# Mutating a minibinder against a transcriptional regulatory protein

The target was a transcriptional regulatory protein, or possibly one domain of it.

Target sequence: MDTSLKPAHIDLPASPRPDQRPDPNHADCRGVASVLSRVGDKWSVFVIMMLGDGPKRFNELKRMINGISQRMLTLTLRGLERDGLVTRTIFPTIPPRVDYELTDLGRGLSRPVEALGKWAMEHLAQIEAARTRFDKRGEN

Starting minibinder sequence: SMTANERYAFVLFANAMYDLRDIANAGGDEEALEEAKENFEKAMKMLEEEVKDEELKRSLKEFARKAQ

A model of the two together, with the target as the first chain:
Amino acid sequence: MDTSLKPAHIDLPASPRPDQRPDPNHADCRGVASVLSRVGDKWSVFVIMMLGDGPKRFNELKRMINGISQRMLTLTLRGLERDGLVTRTIFPTIPPRVDYELTDLGRGLSRPVEALGKWAMEHLAQIEAARTRFDKRGEN
Amino acid sequence: SMTANERYAFVLFANAMYDLRDIANAGGDEEALEEAKENFEKAMKMLEEEVKDEELKRSLKEFARKAQ
């Protein structure tokens, strides 16, 4: 990766003006639900985790996430960008390079996502044993 | 927090588990199932090697032994 060039800064849209503030209770509930739904989306979680150590290009992410289609990765990145978790940076190289990276908000989310992953790995055998016991009861 | 290699190994493992489950449930494609099993075994070995936490590493080894 060519790190000798500074990225072109791409700003997010300006915050809403104070006289146009949304209903805080309604907006807070919808915003939280939107972010929490990302934890349940396989491709979003994988992208967030792969960006945990720094920016990556589209094709790097596609190679690292086996089985993801170009369309699905595009949609996933677009959704993460819309939610403010990922940002896109265009480097004015020849040819141009586009990197994706976590925002500060995205880095905040990646920590609990990693913790959930570690918890799941730590308890794989216990969870599988419980699933087996349940499935045997259902057969009876 | 996880290292870059641990994150990559985790994603490979999690994705391989999803694939193995989906292909096994669909049934009837022996070649796809065998490839999915190979990918899962490779991903599990990589995750076991990259994990730094010794307690987690022991849990993964135990899981791998029982999965055989």
């Amino acid at each position: 990766m060519d790190t000798s060039l500074k990225p072109a800064h791409i700003d997010l849209p300006a915050s809403p003006r104070p006289d146009q503030r949304p209903d805080p209770n309604h907006a807070d509930c919808r915003g939280v639900a939107s972010v929490l739904s990302r934890v349940g989306d396989k491709w979003s979680v994988f992208v967030i985790m792969m960006l945990g150590d720094g920016p990556k290009r589209f094709n790097e992410l596609k190679r690292m996430i086996n089985g993801i289609s170009q369309r699905m990765l595009t949609l996933t990145l677009r959704g993460l960008e819309r939610d403010g978790l990922v940002t896109r940076t265009i480097f004015p190289t020849i040819p141009p390079r586009v990197d994706y990276e976590l925002t500060d908000l995205g880095r905040g989310l990646s920590r609990p996502v990693e913790a959930l992953g570690k918890w799941a790995m730590e308890h794989l055998a216990q969870i599988e044993a419980a699933r087996t016991r349940f499935d045997k009861r259902g057969e009876n | 927090s996880m290292t870059a290699n641990e994150r990559y190994a985790f994603v490979l493992f999690a994705n391989a588990m999803y694939d193995l489950r989906d292909i096994a449930n669909a049934g009837g494609d022996e070649e796809a199932l065998e490839e999915a099993k190979e990918n899962f075994e490779k991903a599990m070995k990589m995750l076991e090697e990259e994990v730094k936490d010794e307690e987690l590493k022991r849990s993964l080894k135990e899981f791998a032994r029982k999965a055989q």

All structures and binding outcomes here were computed rather than measured.

1. Think of L56→S as an upgrade to predicted binding. On the binder's third helix, serine lay against target M121 and E122, as leucine had. Binder V51 gained contact with target M121 and binder D53 with target K118, although binder E55 came near the like charge of target E122. The smaller side chain may have let the neighboring loop settle closer. This variant became the parent.

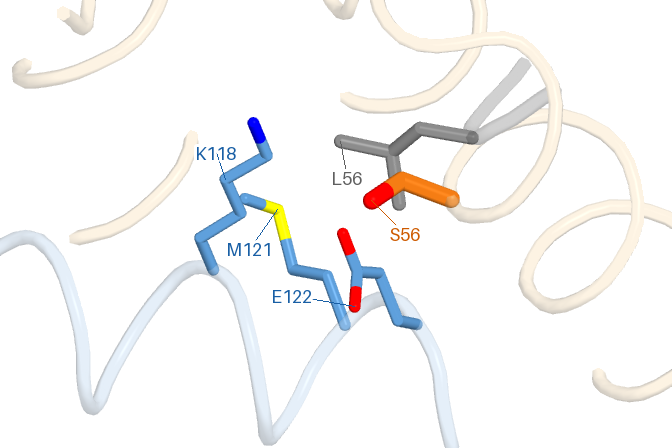
L56→S beside target K118, M121 and E122, with the old side chain gray, the new one orange and target residues blue. These views use one predicted model apiece and draw its polar contacts as dashes; the text goes by what most predictions agree on, which may be fewer bonds.

2. Here is the call for M2→F, V51→N and S56→T: predicted binding was down. Near the binder's N terminus, F2 kept methionine's contacts with target M49 and E114, added K118 and M121, and hydrogen-bonded through its backbone to E114. However, binder N51 lost target M121, T56 lost target E122, and R7 lost both its hydrogen bond to the target M49 backbone and its packing against E114. The losses apparently outweighed the gains, and the parent was kept.

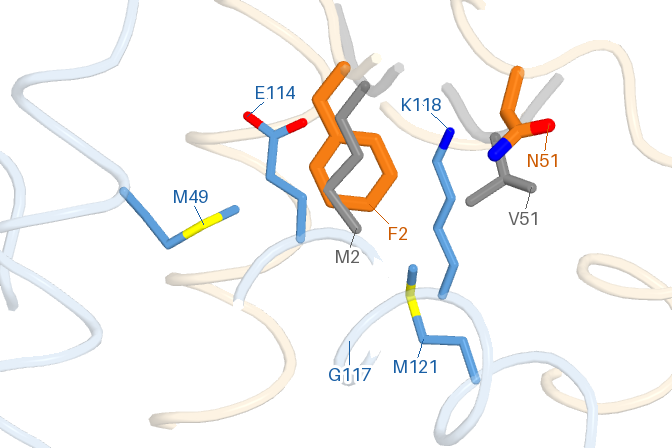
M2→F and V51→N with target M49, E114, K118 and M121.

3. What happened to predicted binding with M2→H, S56→H and K66→V was that it fell sharply. In the parent, M2 had rested on target M49 and E114, S56 had met target M121 and E122, and K66 had only grazed target A129. The variant could not be placed reliably, so a poor fit of either histidine ring remained a conjecture. None of the mutations was retained.

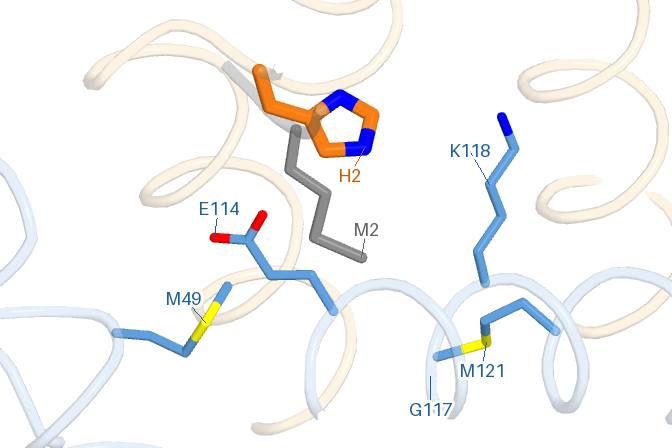
M2→H with target M49, E114, K118 and M121.

4. Think of V51→I and D53→K as a large downgrade to modelled binding. In this binder loop, V51 had touched target M121, while D53 had lain against target K118 and near E122. The variant's binding mode was uncertain. Lysine might have exchanged repulsion from target E122 for repulsion from K118, but the extra bulk of isoleucine could also have mattered. The parent stood.

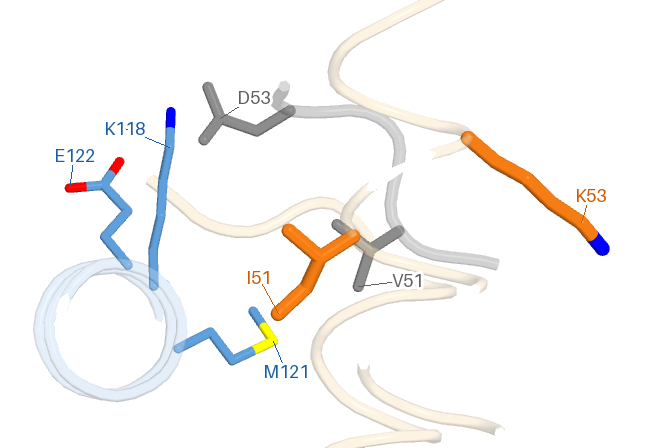
D53→K and V51→I laid onto the parent's pose, with target K118, M121 and E122.

5. For F10→Y and V11→W, the call was that predicted binding was far down. Both sites lay on the binder's first helix, where F10 had covered target M49, G117 and M121, and V11 had nestled against target F46, M49 and M50. No dependable arrangement emerged for the variant. This nonpolar surface plausibly could not accommodate a hydroxyl group, a much larger ring, or both. The pair was discarded.

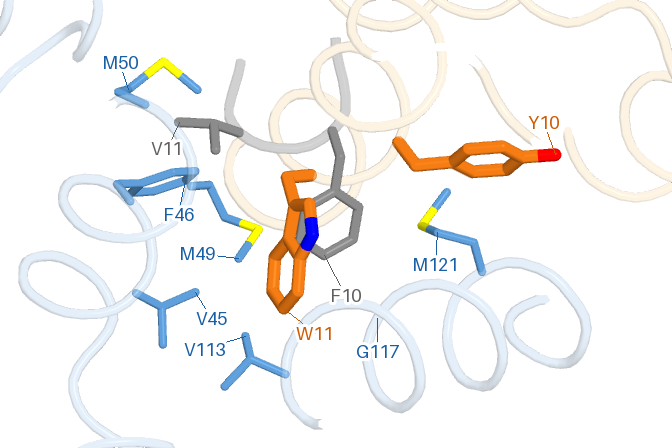
V11→W and F10→Y with target F46, M49, M50, G117 and M121.

6. With M17→Q and E48→I, computed binding went up. Neither position, on the binder's first and second helices respectively, held a consistent target contact before or after mutation. Binder L60 did gain a nonpolar contact with target M121, suggesting an indirect adjustment, but the contacts did not reveal which mutation was responsible. Both were carried into the new parent.

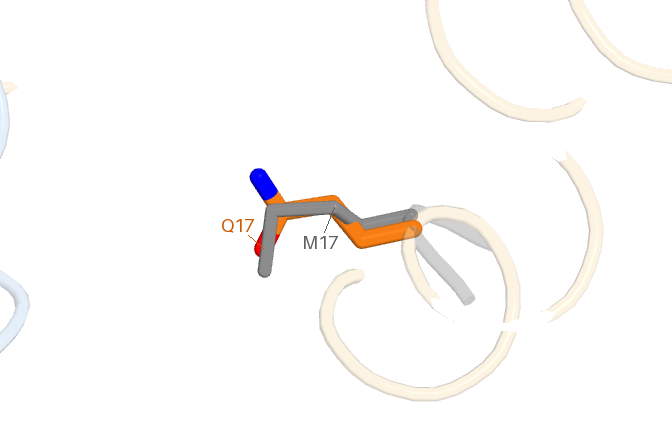
M17→Q, with no target residue near enough to be drawn.

7. Think of R7→T and L47→F as a major downgrade to expected binding. On the binder's first helix, R7 had formed a salt bridge with target E114, hydrogen-bonded to the M49 backbone and touched G52. On the second, L47 had leaned against target M121. The variant's position was unresolved. Short, uncharged threonine could hardly have replaced arginine's interactions, though phenylalanine may also have crowded target M121. The parent was unchanged.

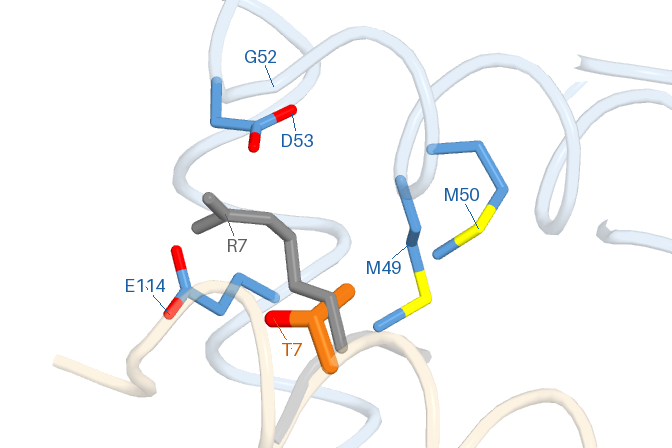
R7→T with target M49, G52 and E114.

8. Here is the call for A4→T, S59→E and L60→D: predicted binding was sharply down. Binder A4 had touched target D53. On the binder's third helix, S59 had hydrogen-bonded to the backbone of target M121, E122, L124 and A125, and L60 had rested on target M121. No trustworthy complex was obtained. Placing carboxylates beside the target's nonpolar M121 and acidic E122 was a likely liability, and the mutations were dropped.

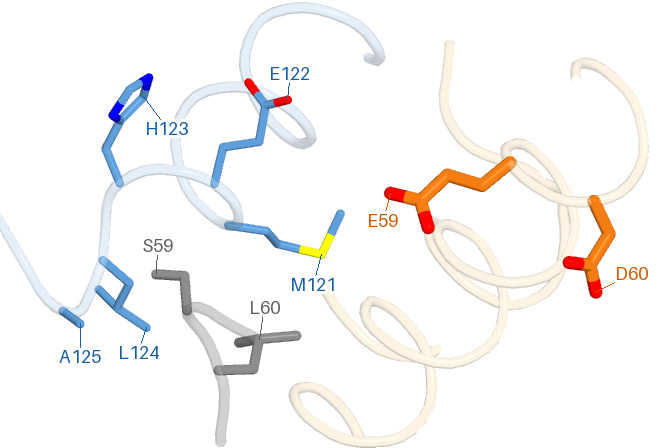
S59→E and L60→D laid onto the parent's pose, with target M121, E122, L124 and A125.

9. What happened to modelled binding with N15→M and S59→I was that it dropped steeply. On the binder's first helix, N15 had contacted target F46 and hydrogen-bonded to the N66 backbone, while binder S59 had bonded to the backbone around target E122. Neither replacement could supply those side-chain bonds, and isoleucine added bulk close to the target helix. Without a reliable pose, these explanations stayed tentative. The parent was kept.

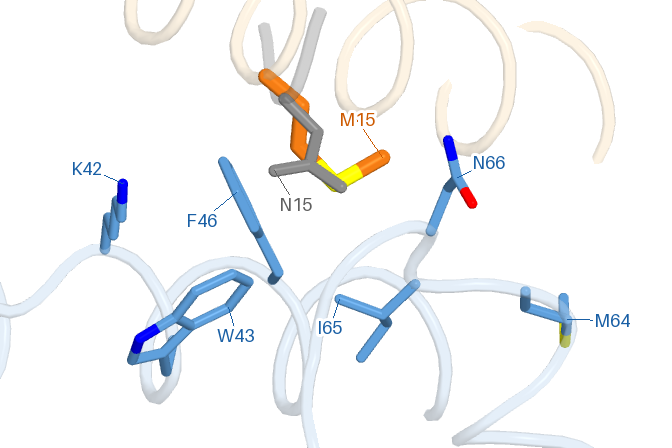
N15→M with target K42, W43, F46 and N66.

10. Think of V51→Q and S59→T as a large downgrade to predicted binding. Binder Q51 lost valine's contact with target M121. T59 retained a hydroxyl but made none of serine's hydrogen bonds to the target backbone, merely brushing A125. Binder S56 and L60 also came away from target M121. Threonine's extra methyl group may have wedged the helices apart, although the loop mutation could have shared the blame. Neither was carried forward.

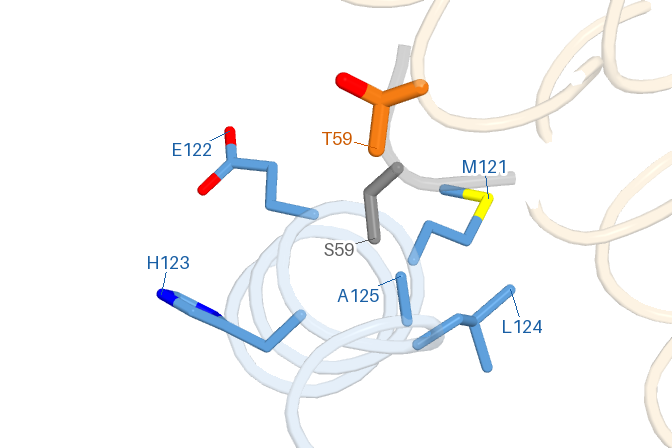
S59→T with target M121, E122, L124 and A125.

11. The call for L12→A, M46→R and S59→G was that computed binding was up. Binder positions 12 and 46, on the first and second helices, had no lasting target contact in either form. G59 gave up serine's hydrogen bonds and only skimmed target M121, E122 and A125. Meanwhile, binder S56 gained a hydrogen bond to the target K118 backbone, and binder D53 was no longer near the like charge of target E122. Small size at position 59 may thus have mattered more than hydrogen bonding, though glycine was not tested alone. All three mutations entered the parent.

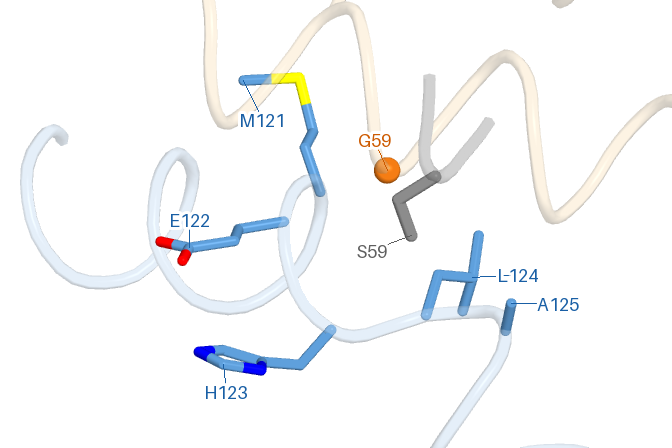
S59→G with target M121, E122, L124 and A125.

12. With T3→S and F63→Y, predicted binding stayed about where it was. Binder position 3, in the opening loop, made no regular target contact with either side chain. On the binder's third helix, Y63 met target L124, A125 and E128 just as phenylalanine had, suggesting that the ring did the work and the hydroxyl added little. The parent was retained.

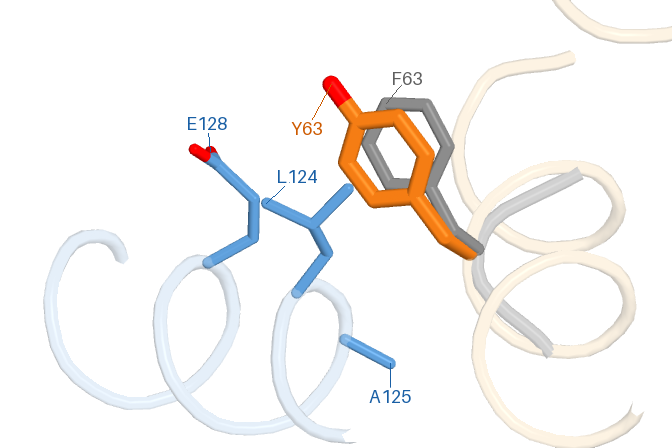
F63→Y with target L124, A125 and E128.

13. Think of N15→S, E55→N and S56→V as roughly neutral for expected binding. Binder S15 lost the hydrogen bond to target N66. V56 lost the one to target K118 but packed against K118 and M121, while binder V51 left M121. In exchange, binder N55 kept contact with target E122 without the charge repulsion, and binder R7 and Y8 gained hydrogen bonds to the target's M49 backbone and D53, respectively. Gains and losses seemed to cancel, and the parent stood.

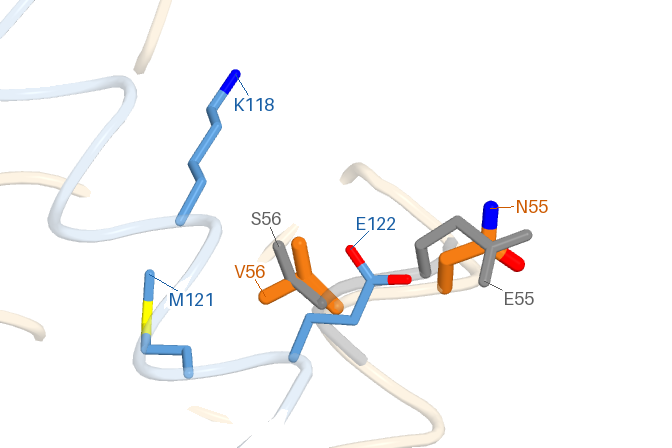
S56→V and E55→N with target K118, M121 and E122.

14. Here is the call for N15→Q, G59→A and F63→Y: modelled binding was down. Binder Q15 touched target W43, F46 and N66 but lacked asparagine's hydrogen bond. A59 pressed against target E122, and Y63 no longer reached target E128. Binder S56 also lost its bond to target K118, and binder D53 again approached target E122. Since tyrosine had been tolerated in variant 12, the longer amide or the added methyl group was the likelier cause. The variant was set aside.

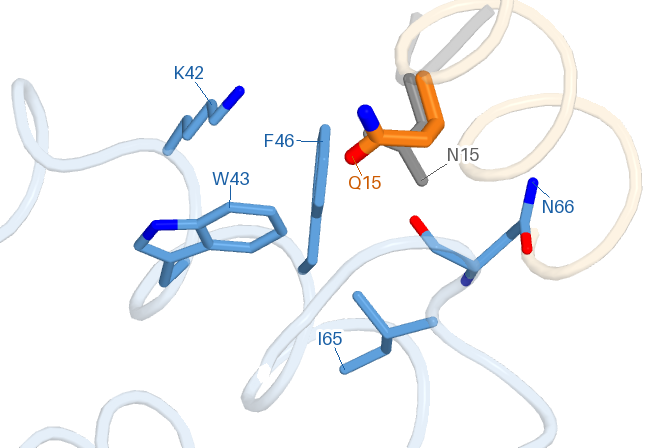
N15→Q with target W43, F46 and N66.

15. What happened to predicted binding with V11→L was that it went down. On the binder's first helix, leucine kept valine's contacts with target F46 and M50 but traded M49 for I65, and binder Y8 lost contact with target M50. Both side chains were nonpolar, so this single mutation suggested that the site favored valine's compact shape. The parent kept V11.

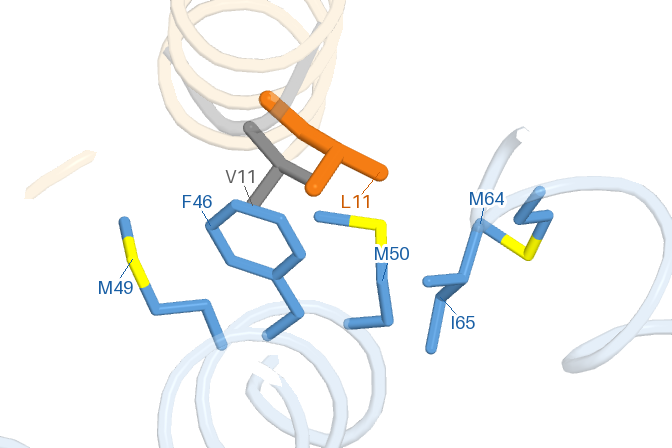
V11→L with target F46, M49, M50 and I65.

16. Think of A4→G, R7→M and L47→W as a severe downgrade to computed binding. In the parent, A4 had touched target D53, R7 had paired with target E114, and L47 had met target M121. The variant could not be positioned with confidence. As in variant 7, removal of arginine's charge coincided with a larger residue at binder position 47, so their effects could not be separated. Glycine may also have loosened the first helix. The parent was kept.

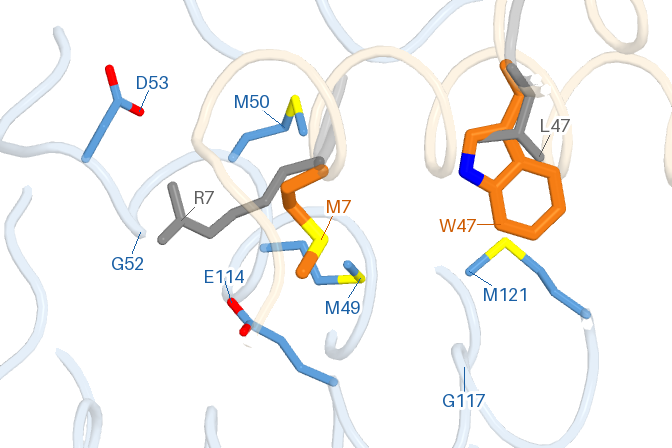
R7→M and L47→W laid onto the parent's pose, with target M49, G52, E114 and M121.

The best design was variant 11, carrying L12→A, M17→Q, M46→R, E48→I, L56→S and S59→G. Its interface was modelled with confidence, and its predicted binding was far better than that of the starting design.

Final sequence: SMTANERYAFVAFANAQYDLRDIANAGGDEEALEEAKENFEKAMKRLIEEVKDEESKRGLKEFARKAQ

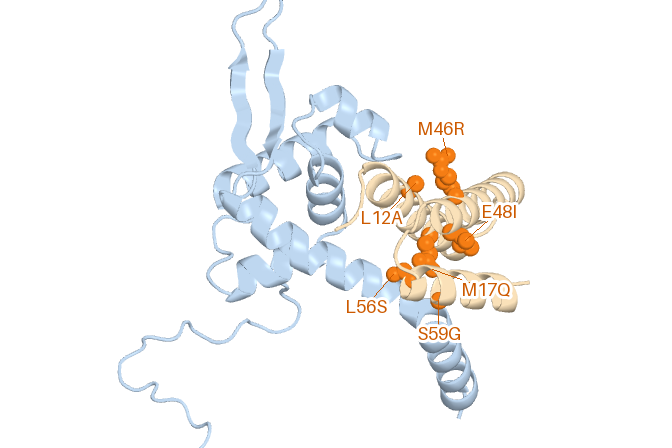
The final complex, with the target pale blue, the binder pale orange and side chains that differ from the start as orange spheres.

The predictions favored a largely nonpolar first helix. Compact V11 fitted against target F46, M49 and M50, flanked by aromatic Y8 and F10, while binder A14 and Y18 also covered target F46 and binder F13 met target L124. Two polar binder residues accompanied this surface: long, positive R7 paired with target E114, and N15 bonded to the target N66 backbone, although serine was tolerated there in one combination.

Around target M121, the predictions favored aliphatic binder residues at L47, V51 and L60, with small residues nearby, serine at 56 and glycine at 59. An aromatic ring at binder position 63 suited target L124, A125 and E128. The clearest change to avoid was enlarging binder V11. Combined mutations also argued, less directly, against removing the binder's R7, adding bulk at 47 or 59, and placing polar or charged side chains at 51 or 60.